The target is a calponin-homology (CH) domain-containing protein from Bdelloidea.

Here is its sequence: MTSNLRPSYKEAQERLLKWCQNVTRNYESIKIRNFTSDFADGLAFCAIVHHYFPDAFDFNALNRNNKQNNFDLAFRIAEEKAQIHPLLDSDDLVNGELDKKCVFTYLLTLYHGLKNREIMTNKHLLNENYK

And here is the starting binder: HLTLKEKGEKRRKMLELGFELQSAKMKAQIAELEAEGFLDKAQQAKDGLALLEAVNEPLMAADDEQAAEEERRSQ

Co-folded model of the target and the binder:
């Protein structure tokens, strides 16, 4: 998000959606057009996280029918690797209870946490065994 | 299991927790970057925090509206 003006909530949603699309552009099975149904099997969350941590798991081994495992994997890796709190309840998500505002909020924490990790990592750490 | 009201309360707590945790993390990162002299990176983080804060108000207003509609349906 690059605007110097305070964006509307709608503009922020559009920019976050574009970010999701950009980080998953090389994941042929992933099409993200909304914050509800396109996240319903957990694979979109996995793809976003895998983009930043490609060695954390094998994305191509995942099964779209294992929704609980997909949600839990994505949330666990984001917490372990980027210190992002697992805000969403995977039980609710598996039952189809995806609230747009909650998904947006979690994705915003992913955006800031993953982008912020780049800021801290790439320019000012001289020790190579950075976690 | 959960009533409509209880689901709405769970939803609201989740939205509030997401903001509180992320805001606190970004403030701590800003303070660390400033203390170490990385002022350009600190400014980038401040811009991100301002965005987070700007989104939070209308997001909570949208949730207020949803909760009010849910309350009307329960009458």
């Amino acid at each position: 998000m690059t605007s110097n003006l305070r964006p509307s909530y709608k503009e922020a949603q559009e920019r976050l959606l574009k970010w999701c699309q950009n980080v998953t552009r090389n994941y042929e099975s992933i099409k993200i057009r909304n914050f509800t149904s396109d996240f319903a099997d957990g694979l979109a969350f996995c793809a976003i996280v895998h983009h930043y941590f490609p060695d954390a798991f094998d994305f191509n081994a995942l099964n779209r029918n294992n929704k609980q495992n997909n949600f839990d994997l994505a949330f666990r890796i984001a917490e372990e690797k980027a210190q992002i709190h697992p805000l969403l309840d995977s039980d609710d998500l598996v039952n189809g209870e995806l609230d747009k505002k909650c998904v947006f909020t979690y994705l915003l924490t992913l955006y800031h946490g993953l982008k912020n990790r780049e800021i801290m990592t790439n320019k000012h750490l001289l020790n190579e065994n950075y976690k | 299991h959960l009533t409509l009201k209880e689901k709405g309360e769970k939803r609201r707590k989740m939205l509030e927790l997401g903001f509180e945790l992320q805001s606190a993390k970004m403030k701590a990162q800003i303070a660390e970057l400033e203390a170490e002299g990385f002022l350009d990176k600190a400014q980038q983080a401040k811009d991100g925090l301002a965005l987070l804060e700007a989104v939070n108000e209308p997001l909570m207003a949208a949730d207020d509206e949803q909760a009010a509609e849910e309350e009307r349906r329960s009458q």

Every structure and binding outcome that follows is a computer prediction, not a measurement.

We begin with A62G, in the binder's second helix, where the alanine just grazes target K101. The predicted consequence is greatly weakened binding, so the starting design remains our reference, the best design so far. The mutant has no reliable bound pose. So slight a contact hardly explains that, but glycine is a poor helix former and may loosen this stretch of the binder.

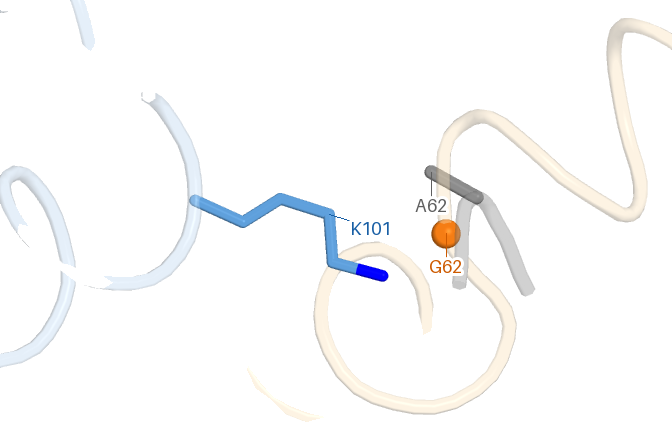
A62G beside target K101, with the old side chain in gray, the new in orange and target residues in blue. The close-ups each come from a single predicted structure, whose polar contacts are dashed; the text goes by what most predictions agree on, which may be fewer bonds.

Next is K25S, in the first helix, where the lysine hydrogen-bonds to the backbone of target Q83. Modelled binding under this change is preserved, and the reference stays. Serine makes no lasting contact, and packing against target R6, L108 and H112 lapses elsewhere. The hydrogen bond appears to be dispensable.

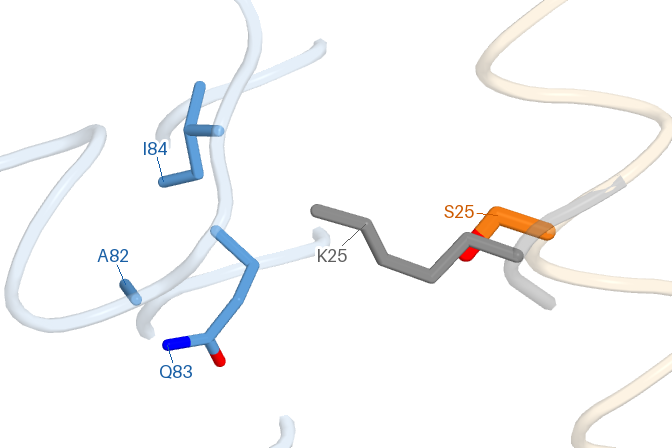
K25S with target A82, Q83 and I84.

Now take R11L+A62D. Binder R11 rests against target D99 and C102, near the like charge of K101, which binder A62 also brushes. In this mutant, the predicted interaction is much weaker, and we keep neither change. No dependable pose emerges. Losing a positive charge beside the acidic D99 could matter, as could putting aspartate in a helix, but we can't separate the two.

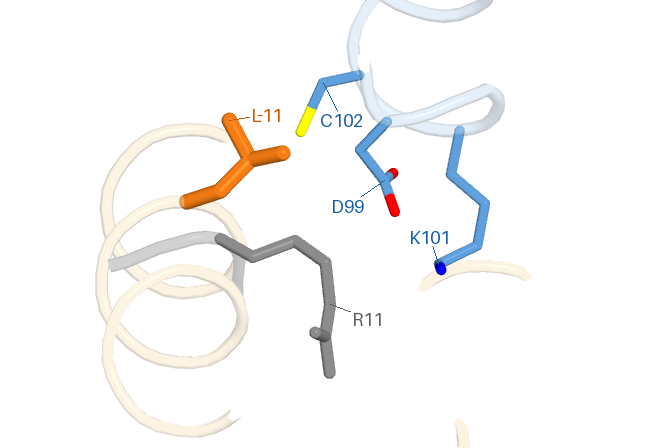
R11L laid onto the earlier design's pose, with target D99, K101 and C102.

In M14R+D63T, the methionine being replaced lies against target L87, L88 and C102, and the aspartate forms a salt bridge with target K101. Introduced into the binder, the pair gives a computed affinity that is badly compromised. The pose shifts: the arginine still reaches L87 and L88 but not C102, and threonine finds no steady partner. A charge on a hydrophobic patch and a lost salt bridge are both plausible costs.

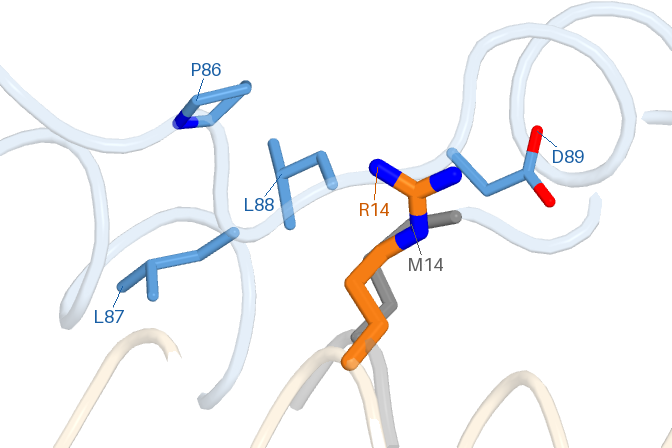
M14R with target P86, L87, L88 and D89, the old binder laid onto the new pose.

What about E32F+K41Y? Binder E32 skims target M120, while binder K41 leans on target I119 and K123. Were the binder to take on both, we would expect essentially no change in binding, so the reference holds. Phenylalanine settles against M120, and tyrosine keeps only I119. A gain may offset a loss, or neither may matter much.

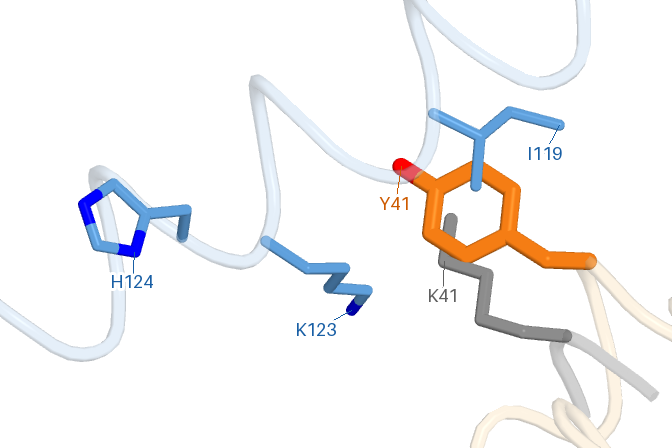
K41Y with target I119, K123 and H124.

M14E+V55S alters both helices. Binder M14 sits on target L87, L88 and C102, and binder V55 on target Y9 and F104. The consequence, as modelled, is severely weakened binding. The binder can't be placed with confidence. Both changes put polar groups against largely nonpolar surfaces, which probably costs packing, though either could be the main cause.

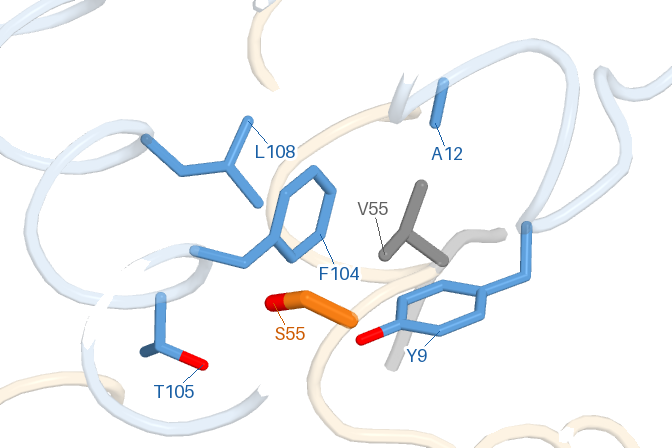
V55S among target Y9, A12, F104, T105 and L108.

F38W takes us to the loop between the binder's helices, where the phenylalanine has no consistent contact with the target. Predicted binding under F38W is about the same, and the change isn't kept. The larger ring does reach target K123, L126 and N127, so extra contact with this target loop seems to be worth little.

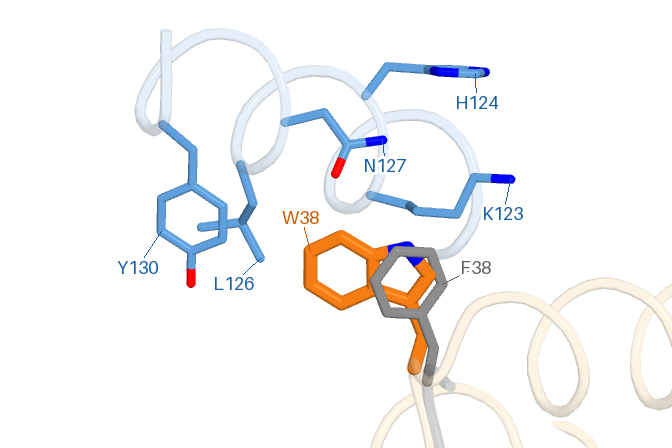
F38W with target K123, H124, L126, N127 and Y130.

Q44H+L51Y lies in the second helix, where the glutamine lightly touches target I119 and the leucine meets target P7. In this mutant, the modelled interaction is strengthened, and it becomes the reference. Tyrosine keeps P7 and adds target A12 and R15, while binder V55 also picks up A12. Histidine has no stable contact. That points to the broad aromatic ring as the likelier contributor, although neither change is tested alone.

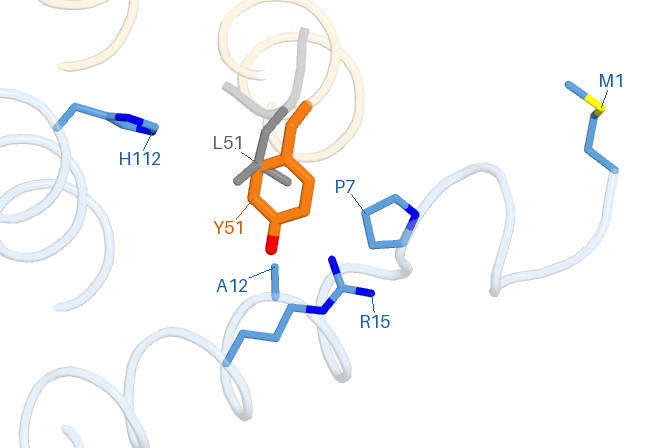
L51Y with target residues including P7, A12 and R15.

Further along that helix comes D63Q+Q66N. Binder D63 makes its salt bridge to target K101, and binder Q66 hydrogen-bonds to target D99 and K101. Together, these changes give a predicted affinity that is sharply reduced. There is no trustworthy pose to inspect. One change removes a charge and the other shortens a side chain, so they plausibly undo the polar contacts around K101.

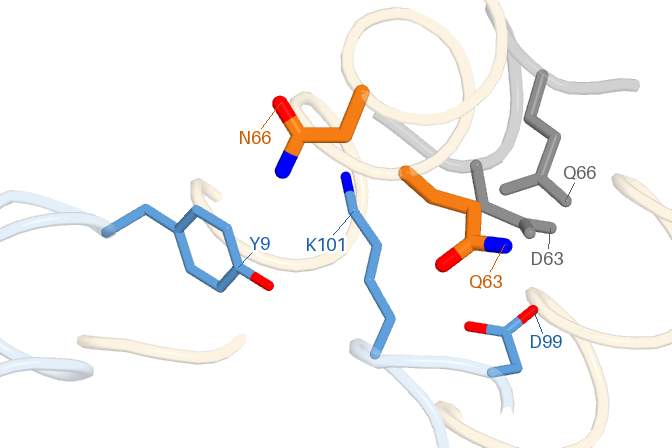
D63Q+Q66N with target Y9, D99 and K101.

Consider K25E+L59F. The lysine bonds to the backbone of target Q83, and the leucine nestles against target Y9 and F104. Were the binder to adopt this pair, the expected result would be a large loss of binding. No convincing complex is found. Since serine is tolerated at binder position 25, losing the hydrogen bond is an unlikely explanation. The new negative charge may be unwelcome, or phenylalanine may crowd the target's rings.

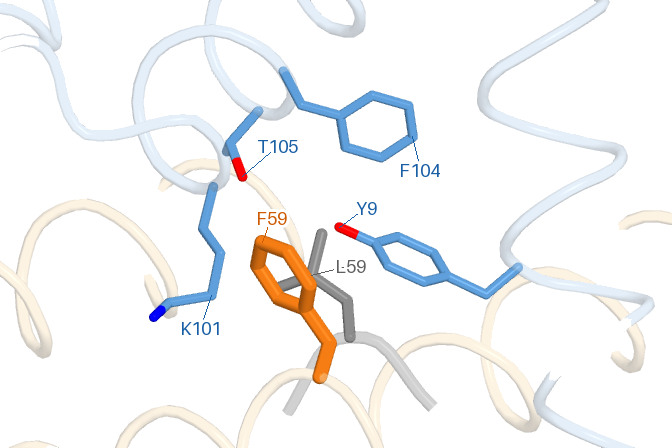
L59F with target Y9, K101, F104 and T105.

K7H+K10N replaces lysines early in the first helix. Binder K7 pairs with target E97, and binder K10 with target D89 and D92. The computed consequence is far weaker binding. The pose is again uncertain. Asparagine and a mostly neutral histidine presumably can't supply the positive charge that suits this acidic surface, though we don't learn which lysine matters more.

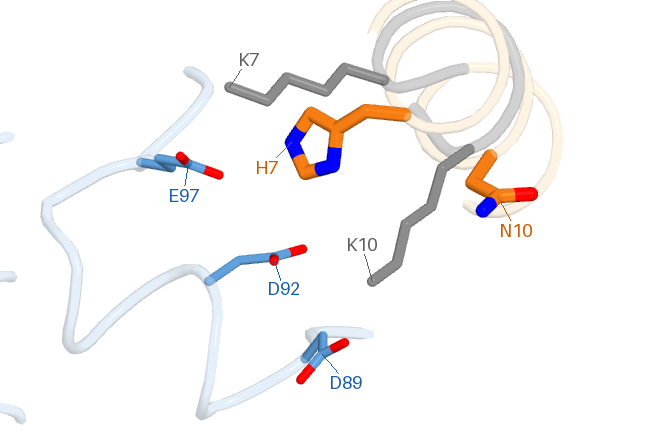
K7H+K10N laid onto the earlier design's pose, with target D89, D92 and E97.

Then we have R11T+Y51I. The arginine contacts target D99 and C102, close to K101, and the tyrosine covers target P7, A12 and R15. Binding under these changes is predicted to be heavily impaired. Threonine retains only C102, and isoleucine scarcely reaches R15. Both are smaller, beta-branched residues, so lost coverage or less stable helices may outweigh any relief of the repulsion with K101.

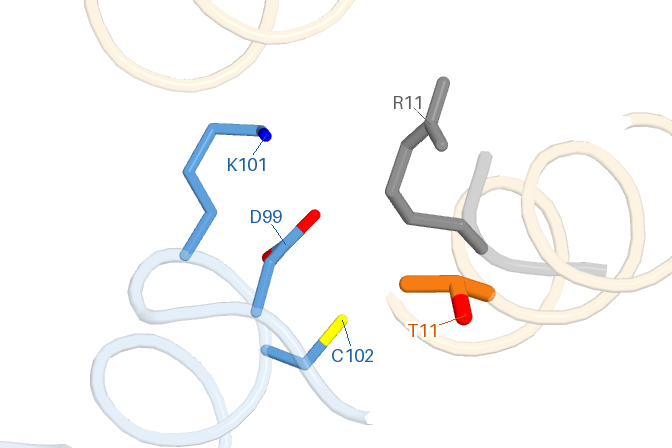
R11T with target D99, K101 and C102.

L21V shortens a first-helix leucine that rests on target H85. In this mutant, the computed interaction is preserved, and the reference is unchanged. Valine only grazes the histidine; elsewhere, binder L59 gains target K101 and binder F38 loses target K123. Close packing on H85 doesn't look essential.

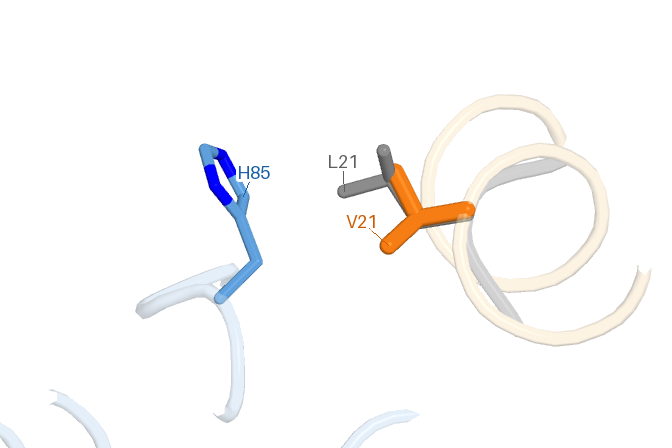
L21V beside target H85.

Now M14I+P58A. In the reference, the methionine touches target L87 and C102, and the proline touches target Y9. Put into the binder, the pair gives an improved predicted affinity, and we carry it forward as the reference. Isoleucine keeps C102, alanine keeps Y9, and binder L59 gains target K101, while some contacts with target L87, T109, H112 and K123 drop away. The contacts alone don't explain the gain. Replacing proline may steady the second helix, and isoleucine keeps position 14 hydrophobic, but the credit belongs to the pair.

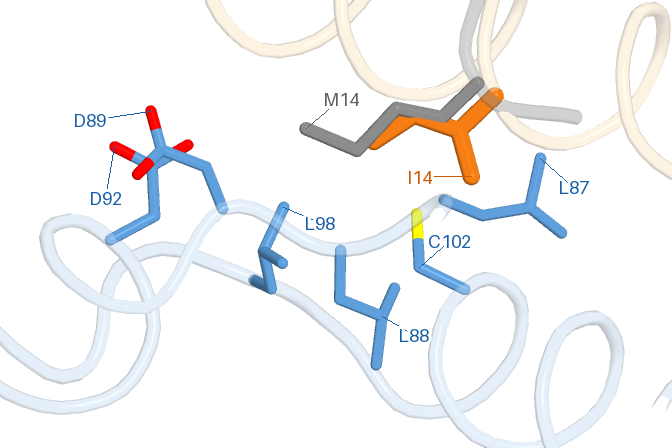
M14I with target residues including L87, L88, L98 and C102.

In K5E+L21R, the lysine has no regular partner on the target, and the leucine lies against target H85. Were the binder to carry both changes, predicted binding would stay about level, so we leave them behind. Arginine hydrogen-bonds to the backbone of target P86, perhaps making up for the lost packing. As with valine, binder position 21 seems accommodating.

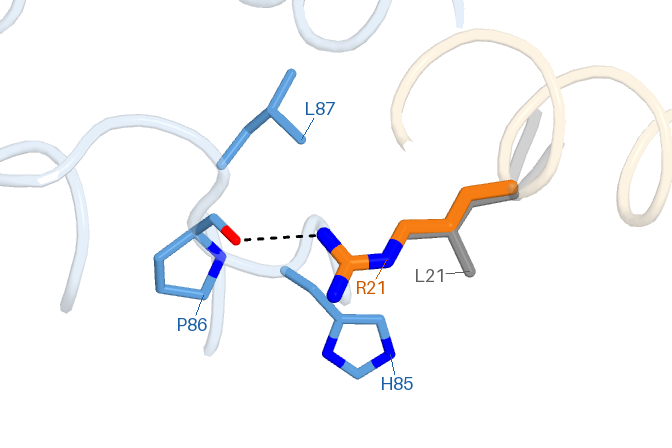
L21R with target H85, P86 and L87.

A45I replaces a second-helix alanine that makes no sustained contact with the target. The predicted consequence is strengthened binding, and this mutant takes over as the reference. Isoleucine reaches target N116 and I119. On the binder's other helix, Q22 and M26 regain target T109 and H112, and binder K25 adds a hydrogen bond to the backbone of target A82. Here a single change earns the credit, probably because it fills unused space against the target helix.

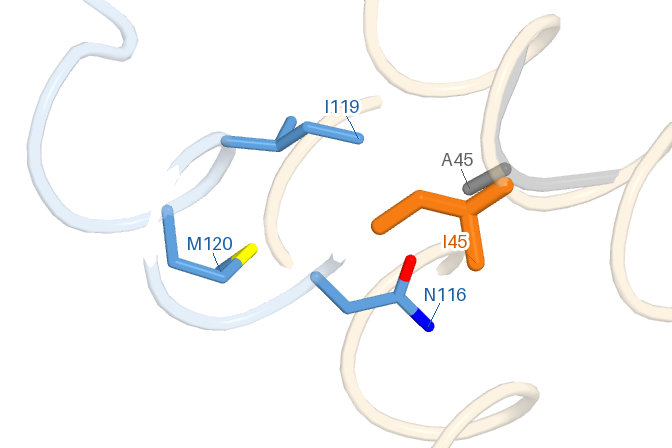
A45I with target N116, I119 and M120, the old binder laid onto the new pose.

F38Q returns us to the binder's loop, where the phenylalanine now lies against target K123 and H124. Modelled binding under F38Q is maintained, and the reference stands. Glutamine has no persistent contact, and binder K41 loses its hydrogen bond to the backbone of target L125. Together with the tryptophan result, this suggests that position 38 contributes little.

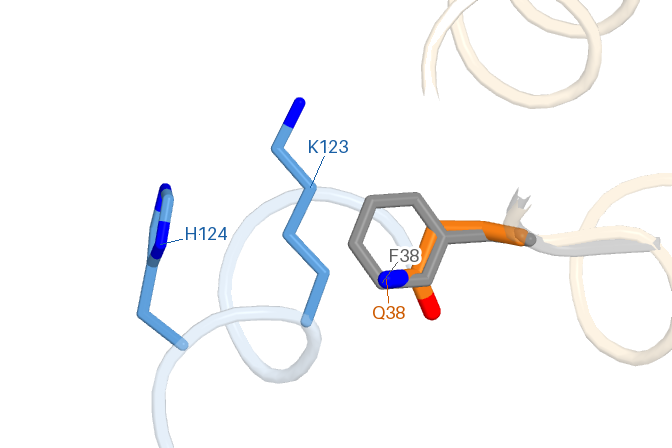
F38Q with target K123 and H124.

Take V55R+L59A. The valine fits against target A12, F104 and L108, and the leucine against target Y9, K101 and F104. In this mutant, the interaction is predicted to be greatly weakened. Arginine still contacts Y9, A12 and F104, but alanine loses touch with the target. The likely trouble is a charge on a nonpolar surface, a gap where the leucine was, or both.

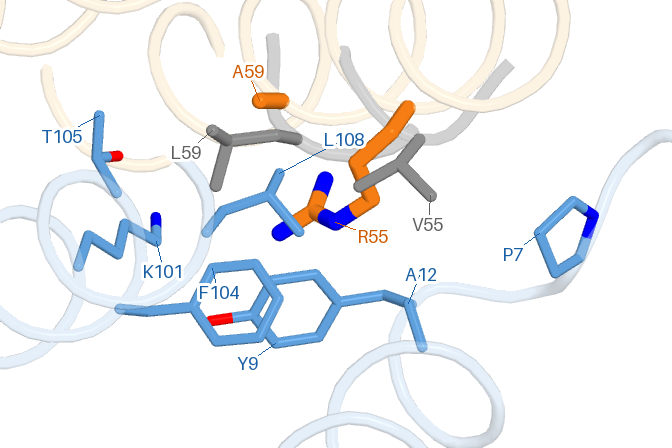
V55R+L59A with target residues including Y9, A12, K101, F104 and L108.

L17F+E36A changes a leucine that rests on target L87 and a glutamate that forms a salt bridge with target K123. Introduced together, they give a computed affinity that is conserved, and neither is carried forward. Phenylalanine spans target H85 and L87, while alanine gives up the bridge, and nearby contacts with target H124 and L125 disappear. These effects may cancel, or each may simply be small.

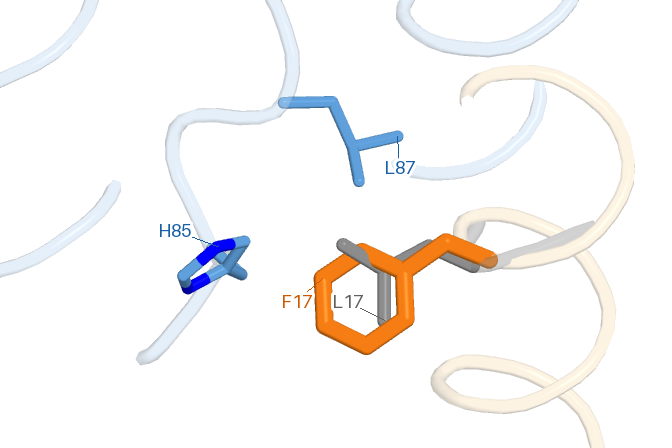
L17F with target H85 and L87.

So the best design overall carries M14I+Q44H+A45I+L51Y+P58A. It is predicted to bind far better than the start, and its interface is modelled with confidence.

Here is its sequence: HLTLKEKGEKRRKILELGFELQSAKMKAQIAELEAEGFLDKAQHIKDGLAYLEAVNEALMAADDEQAAEEERRSQ

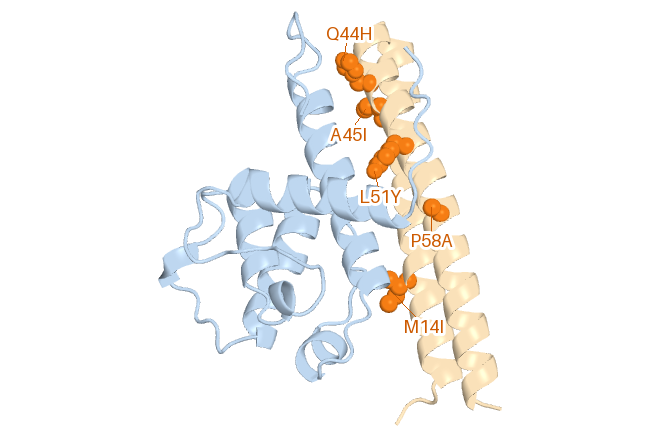
The whole final complex, with the target in pale blue, the binder in pale orange and the side chains that differ from the start as orange spheres.

What, then, does this target want from a binder? The predictions favor hydrophobic packing from both helices. On the second, that means isoleucine at binder position 45 against target N116 and I119, tyrosine at 51 against target P7 and R15, and aliphatic side chains at 55 and 59 around target F104. On the first, it means a nonpolar residue at 14 against target C102.

They also favor matched charges around that packing: the binder's basic K7, K10 and R11 near the target's acidic stretch from D89 to D99, and binder D63, supported by a hydrogen bond from Q66, facing target K101. Most of these preferences come from paired changes, so the evidence for position 45 is the cleanest. Binder positions 21 and 38 leave room for variety, and 25 accepts serine.

As for what to avoid, the predictions lean against charged or small polar residues at binder positions 14 and 55, against either shrinking or enlarging L59, and against stripping the charges that face the acidic stretch and K101. They also appear to favor a well-formed second helix, with alanine in preference to proline at 58 or glycine at 62.